User: What chemical problem does this site on the hydrogenase maturation protease from an Acidobacteriota bacterium pose for a nanobody?

The target sequence, possibly a single domain, is: MRTLVGAVGYRNLRDFSAAFSVLDRVAAELRPGTPASELYDKSDHRRIKTEDGEIVLEDVSYNPVAVVQWLQALPIEERFERVILISSLARGRTPGLVSEYRWDGDVPPDDEVQQAITEAVTGIIALENTIVIGGYFKALPAEVVIIEIEPLDHAFGPELSAPVSAAIAPLAERVRRLAALPAAIDDVVVARLPRRHAEKACTP

The starting nanobody is: EVQLVESGGGLVQAGGSLRLSCAASGSISSFHQMGWYRQAPGKQRVVVASIIGLDSTGYSNSVKGRFTISRDNAKNTVYLQMNSLKPEDTAVYYCWLSGFRSREYWGQGTQVTVSS

Folding the sequences together gives this model.
Amino acid sequence: MRTLVGAVGYRNLRDFSAAFSVLDRVAAELRPGTPASELYDKSDHRRIKTEDGEIVLEDVSYNPVAVVQWLQALPIEERFERVILISSLARGRTPGLVSEYRWDGDVPPDDEVQQAITEAVTGIIALENTIVIGGYFKALPAEVVIIEIEPLDHAFGPELSAPVSAAIAPLAERVRRLAALPAAIDDVVVARLPRRHAEKACTP
Amino acid sequence: EVQLVESGGGLVQAGGSLRLSCAASGSISSFHQMGWYRQAPGKQRVVVASIIGLDSTGYSNSVKGRFTISRDNAKNTVYLQMNSLKPEDTAVYYCWLSGFRSREYWGQGTQVTVSS
């Protein structure tokens, strides 16, 4: 099984960088002794062979259109069967709360798709825009898992807040299982993407 | 592939100024983050200043108010204006761009030495 683990965020904005910390920890646990700096300098360190496939770790923040074009351009043998997207998203939940769901594949109306494209080309980084654009152009597999970390703050600096920092290790373990084990998807709740002006989504 | 070349480092007396330049071999407007890091002898490389997203800037507490990051997209160049330099600012300064698919680009570094 080929799985993409994509991190979406901003470096040096504290909790808005949390997805990169998850990615770094996953990489370190799968390749012991490999520094995080080498993960981004050497593309073979971002590809981790498993018994029956491969796990690919990528920063897919910028820009949603380029991410979708990259996925569309992949040869059939390199296409992902599962995509796991991780971001820090403020939804008014308890800081450090992790929410996960499998996207139901329902692409929103054309006006919301058009807005997602407009935001992407003006440089806005948003996980939902990548999913909406990727779904519209049929660039995403059936198995898309979305993981949201509720931030406490996003001031300039490298350090995560205490509640977000505490969530990284358990989340990295969960992500490794979701990325490596085909059956791990079976217990992930299926949900629709929150719409821009829709009612607040139910949280677990 | 993008290559980064820093210039403008050197020896300067405390209280002086330097302007670092980072020339990119390609368009910097295709990167969502860019910045400057520094590494003092025996210490880890740390972020000094960054341009984030479209035009937001951030600075470490040690340089805030003294250093200014800027860019010129037409020249594909990132700048660091360093004023009121202190001996503690002595380090190798590295230019950094963050781009698509976990691609980070680093310059070779330029030495800044601040004498008392």

Expert: The site mixes aromatic and aliphatic side chains with charges of both signs, so a binder has to cover greasy surfaces while giving nearby polar groups suitable partners. All structures and outcomes here come from computation, not measurement. Numbering runs sequentially along each chain, without an antibody scheme.

User: Is the binder improved by Gly53 to Leu together with Ser56 to Arg?

Expert: It appears so in the prediction. Neither original CDR2 residue has a steady contact. Leu53 packs against the target's Tyr10, Gly123, Ile124 and Ile125, and Arg56 against its Pro204. Covering more nonpolar surface probably helps, though the credit cannot be divided. Both substitutions enter the parent sequence, the best design so far.

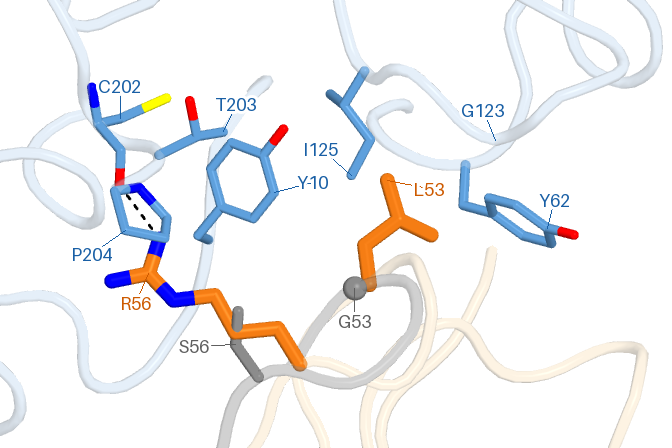
Gly53 to Leu and Ser56 to Arg near target Tyr10, Gly123, Ile125 and Pro204, with old side chains gray, new ones orange and target residues blue. Each close-up shows one of several predicted models, with close polar atoms joined by dashes; the discussion ignores those that don't recur across predictions.

User: What does Ser98 to Gly do to complex formation?

Expert: Complex formation is predicted to be disfavoured. Ser98 in CDR3 only grazes the target's Arg11 and Asp59, and glycine keeps no steady contact. So small a loss explains little, although glycine may also loosen the loop. Ser98 stays.

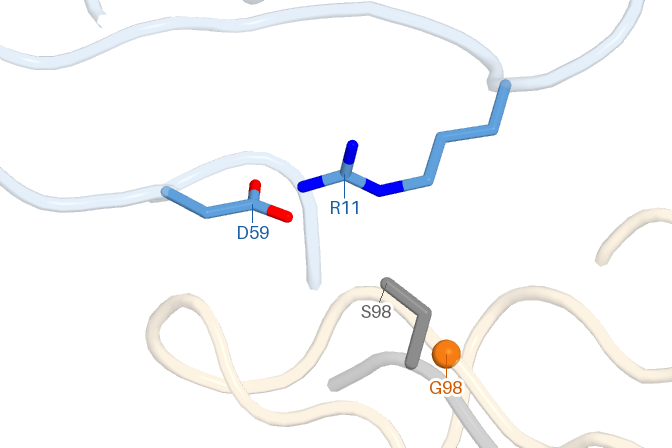
Ser98 to Gly beside target Arg11 and Asp59.

User: Would a variant with Arg56 to Gln and Gly99 to Lys be preferred over the parent sequence?

Expert: No, the parent is predicted to bind better. Gln56 gives up the packing against target Pro204, perhaps because it is shorter than arginine. In CDR3, Lys99 loses glycine's faint contact with target Asp59 and forms no salt bridge. Either could be responsible, and neither is kept.

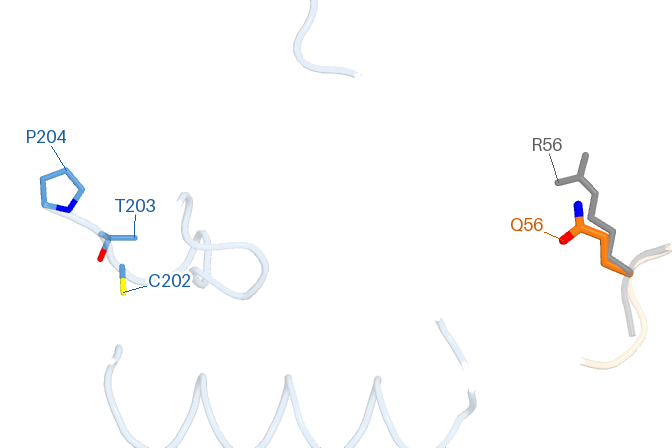
Arg56 to Gln near target Cys202, Thr203 and Pro204.

User: Does Gly58 to Phe reduce affinity?

Expert: No, predicted affinity increases. Gly58 in CDR2 hardly reaches the target's Phe156, whereas the new ring packs against Leu13, Phe156 and Pro204. The binder's Ile52 and Leu53 give up some packing, but filling this hydrophobic patch seems to outweigh that. Phe58 is carried forward.

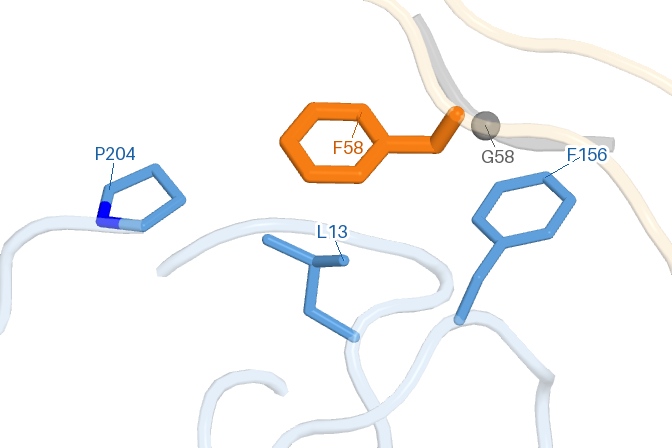
Gly58 to Phe among target Leu13, Phe156 and Pro204.

User: Do Leu53 to Ile and Ser102 to Glu improve the binder?

Expert: It appears not; modelled binding is much worse. Ile53 keeps target Gly123 but trades Tyr62 for Ile124. Ser102 in CDR3 packs against target Arg46 and hydrogen bonds to the Asp59 backbone, while glutamate manages only glancing contacts. Placing a carboxylate near the target's Glu58 and Asp59 may add to the cost, though the two substitutions cannot be separated. Both are dropped.

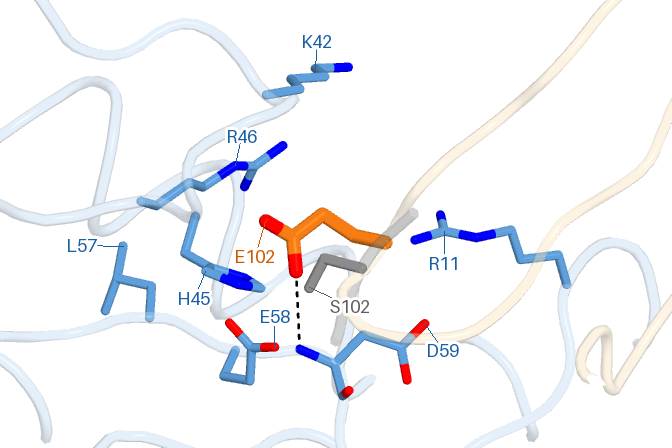
Ser102 to Glu near target Arg11, Arg46, Glu58 and Asp59.

User: Predict the effect of Phe58 to Tyr on complex formation.

Expert: It is expected to be disfavoured. Tyrosine still packs against the target's Leu13 and Phe156 but loses Pro204. Its hydroxyl gains no hydrogen bond and may sit poorly in these nonpolar surroundings. The parent keeps Phe58.

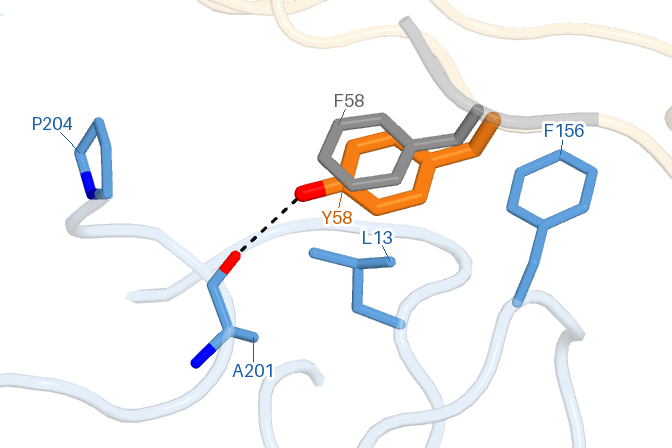
Phe58 to Tyr beside target Leu13, Phe156 and Pro204.

User: Would Asp55 to Gly with Tyr59 to Val be preferred for engaging the target?

Expert: Yes, this variant is predicted to bind better. Position 55 has no steady contact before or after, and position 59 only brushes target Phe156 either way. The gains lie next door: binder Leu54 now packs against target Gly123 and Ile124, and binder Ser60 against Phe156. This suggests that CDR2 settles differently, possibly helped by glycine's backbone freedom. Both join the parent sequence.

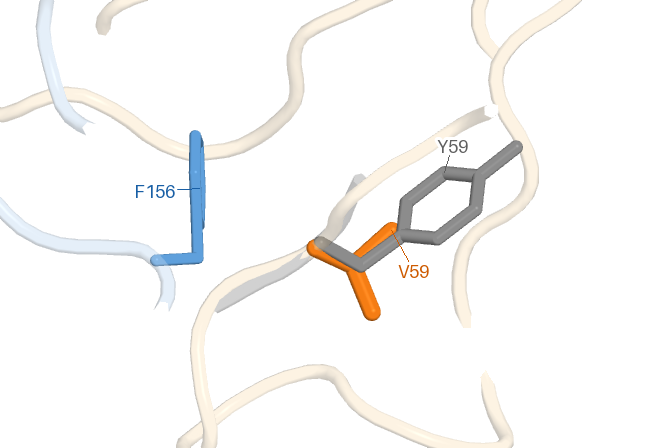
Tyr59 to Val near target Phe156.

User: Is affinity reduced by Val59 to Tyr plus Ser98 to Asp?

Expert: Yes, computed affinity falls sharply. Tyr59, like valine, scarcely meets target Phe156. Asp98 turns serine's light contact with target Arg11 into a salt bridge, but lies close to the like charge of target Asp59, and binder Gln33 loses its packing against Tyr10 and Arg11. A new salt bridge may not repay repulsion and disturbed neighbours, although the reversal at 59 could also contribute. Neither is retained.

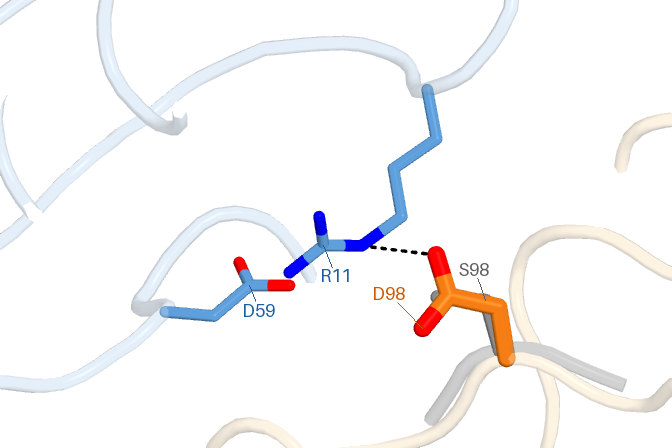
Ser98 to Asp near target Arg11 and Asp59.

User: Is the binder improved by Gly99 to Val and Glu104 to Arg?

Expert: It appears not; predicted binding worsens greatly. Val99 loses glycine's light touch on target Asp59. Arg104 in CDR3 gives up glutamate's salt bridge with target Arg11, instead hydrogen bonding to the Ser37 backbone and packing against Tyr40. The binder's His32 and Phe100 also gain contacts, to no avail. The broken charge pair is a plausible cause, but valine may strain the loop too. The parent is unchanged.

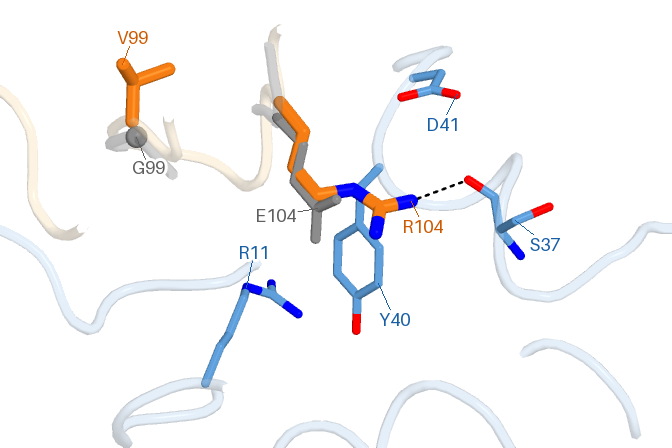
Glu104 to Arg and Gly99 to Val, with target Arg11, Ser37, Tyr40 and Asp41.

User: How do Phe58 to Thr and Ser102 to Ala affect complex formation?

Expert: It is predicted to be strongly disfavoured. No reliable bound arrangement emerges, so the new contacts are unknown. The pair removes both the ring that rests on target Leu13 and Phe156 and the hydroxyl at a position that hydrogen bonds to the Asp59 backbone. Weakening two separate anchors may be too much, and both substitutions are discarded.

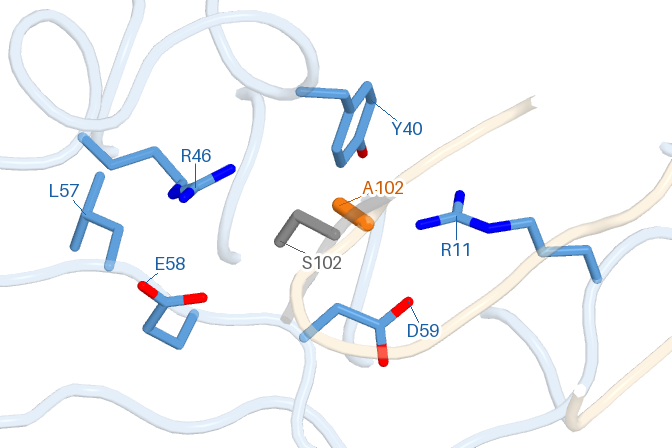
Ser102 to Ala with target Tyr40, Arg46 and Asp59.

User: Would the Gln33 to Trp variant be preferred over the parent?

Expert: No, the parent is expected to bind far better. Gln33 in CDR1 packs against the target's Tyr10 and Arg11 and hydrogen bonds to the Arg11 backbone. With tryptophan, the binder cannot be placed with confidence. A bulky, rigid indole probably cannot reproduce that close polar fit. Gln33 remains.

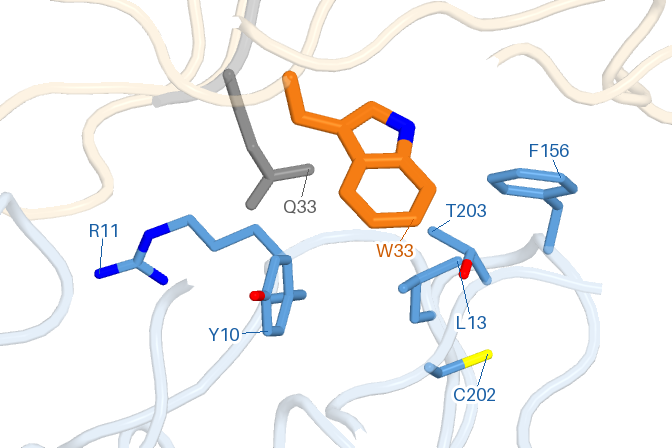
Gln33 to Trp near target Tyr10, Arg11 and Leu13.

User: Does Phe58 to Gly lower affinity?

Expert: Yes, affinity is predicted to decrease. Packing against target Leu13 and Phe156 shrinks to a marginal contact with Phe156, and the binder's Ser50 and Ser60 lose that residue too. Binder Arg56 picks up Leu13 and a hydrogen bond to the target's His154 backbone, apparently without making up the difference. Phe58 is kept, its value supported in both directions.

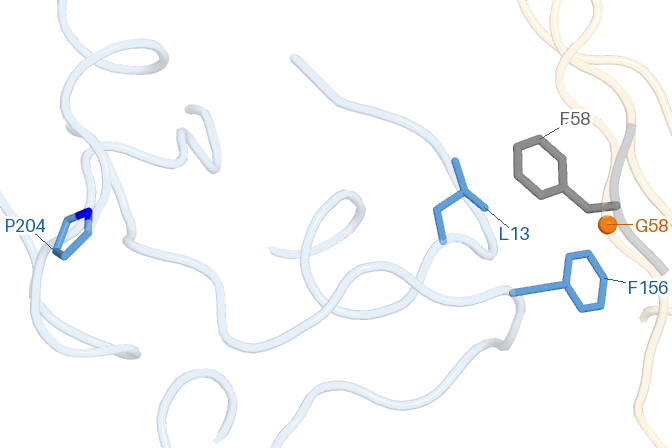
Phe58 to Gly beside target Leu13, Phe156 and Pro204.

User: Do Arg101 to Leu and Ser102 to Leu make a better binder?

Expert: It appears not; computed binding is far worse. Leu101 in CDR3 preserves arginine's packing against target Glu58 and Trp70 and its backbone hydrogen bond with Asp59, but loses the Glu58 salt bridge. Leu102 packs against target Tyr40, Arg46, Glu58 and Asp59, yet lacks serine's hydrogen bond. Hydrocarbon seems a poor replacement for polar partners on this charged surface. Neither is adopted.

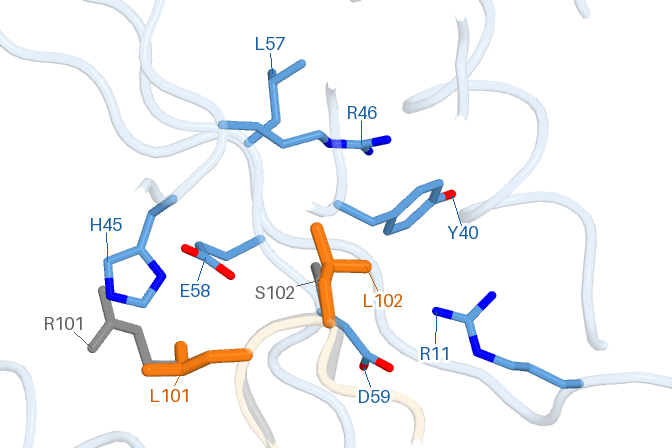
Ser102 to Leu and Arg101 to Leu near target Tyr40, Arg46, Glu58 and Asp59.

User: Predict what Phe31 to Ile and Ser102 to Gly do to complex formation.

Expert: The prediction is that they disfavour it. Ile31 in CDR1 loses a faint contact with target Tyr62. Gly102 gives up the packing against target Tyr40 and Arg46 and the hydrogen bond to Asp59, while contacts around Tyr62 reshuffle. Every serine replacement tried at 102 accompanies a loss, which suggests that its small hydroxyl matters, though none is tested alone. The parent stands.

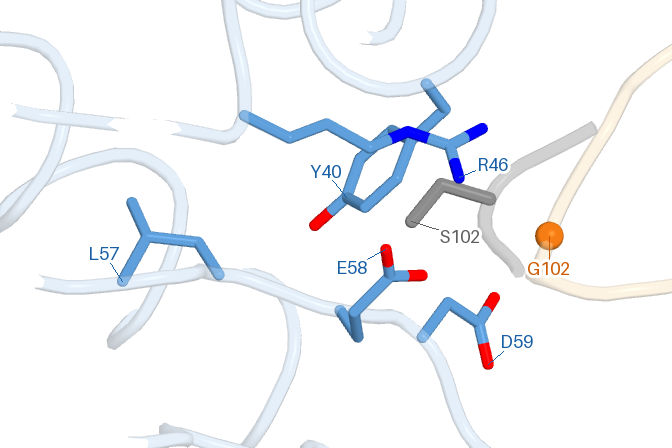
Ser102 to Gly near target Tyr40, Arg46 and Asp59.

User: Would Ser50 to Val be preferred for engaging the target?

Expert: No, the parent binds better in the model. Both side chains pack against target Phe156 from CDR2, but with valine, binder Gln33 loses target Tyr10 and binder Trp96 loses target Arg11. The branched side chain may nudge its neighbours out of place. Ser50 stays.

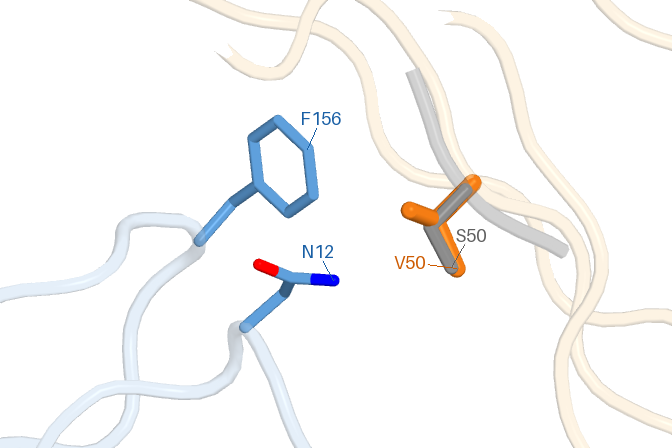
Ser50 to Val beside target Asn12 and Phe156.

User: Do Phe58 to Met and Arg101 to Met reduce affinity?

Expert: Yes, predicted affinity drops steeply. Met58 still packs against target Leu13 and Phe156. Met101 keeps packing against target Glu58 and Trp70, but loses the salt bridge and exchanges its backbone hydrogen bond with Asp59 for one with Arg46. As with Leu101, the missing charge is a likely contributor, though a flexible methionine may also replace the ring at 58 poorly. Both are rejected.

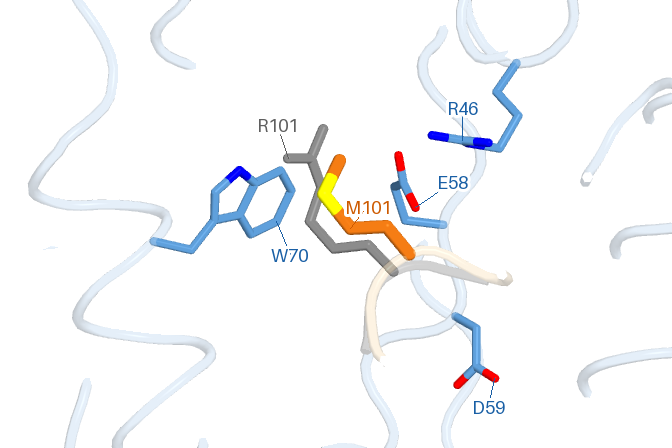
Arg101 to Met near target Arg46, Glu58, Asp59 and Trp70.

User: Which design is best overall?

Expert: It is the one combining Gly53 to Leu, Asp55 to Gly, Ser56 to Arg, Gly58 to Phe and Tyr59 to Val, all in CDR2. It is predicted to bind far better than the start, with a confidently modelled interface.

Its sequence is: EVQLVESGGGLVQAGGSLRLSCAASGSISSFHQMGWYRQAPGKQRVVVASIILLGRTFVSNSVKGRFTISRDNAKNTVYLQMNSLKPEDTAVYYCWLSGFRSREYWGQGTQVTVSS

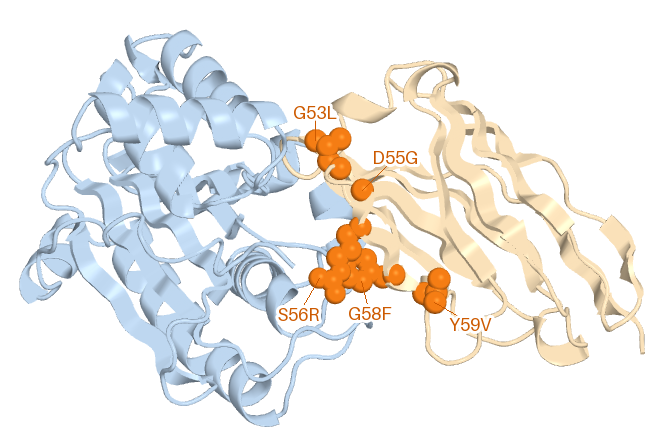
The final complex, with the target pale blue, the binder pale orange and side chains that differ from the start as orange spheres.

User: What does this target want from a binder?

Expert: The predictions favour nonpolar packing from CDR2. The clearest case is Phe58 against the target's Leu13 and Phe156. Leu53 and Leu54 cover the target's Gly123 region, and the long Arg56 reaches its Pro204. Gly55 and Val59 are favoured as a pair, apparently indirectly.

Elsewhere they favour keeping matched polar groups: binder Gln33 and Ser102 for the backbones of target Arg11 and Asp59, positive Arg101 for target Glu58, and negative Glu104 for target Arg11. For the last three, the evidence comes from paired substitutions. Binder Phe100 also packs against target Ala66, Val67 and Trp70, but is never varied.

The predictions argue against tryptophan at binder position 33, valine at 50, tyrosine or glycine at 58 and glycine at 98. More tentatively, they discourage acidic side chains near target Asp59 and trading CDR3's salt bridges or hydrogen bonds for extra packing.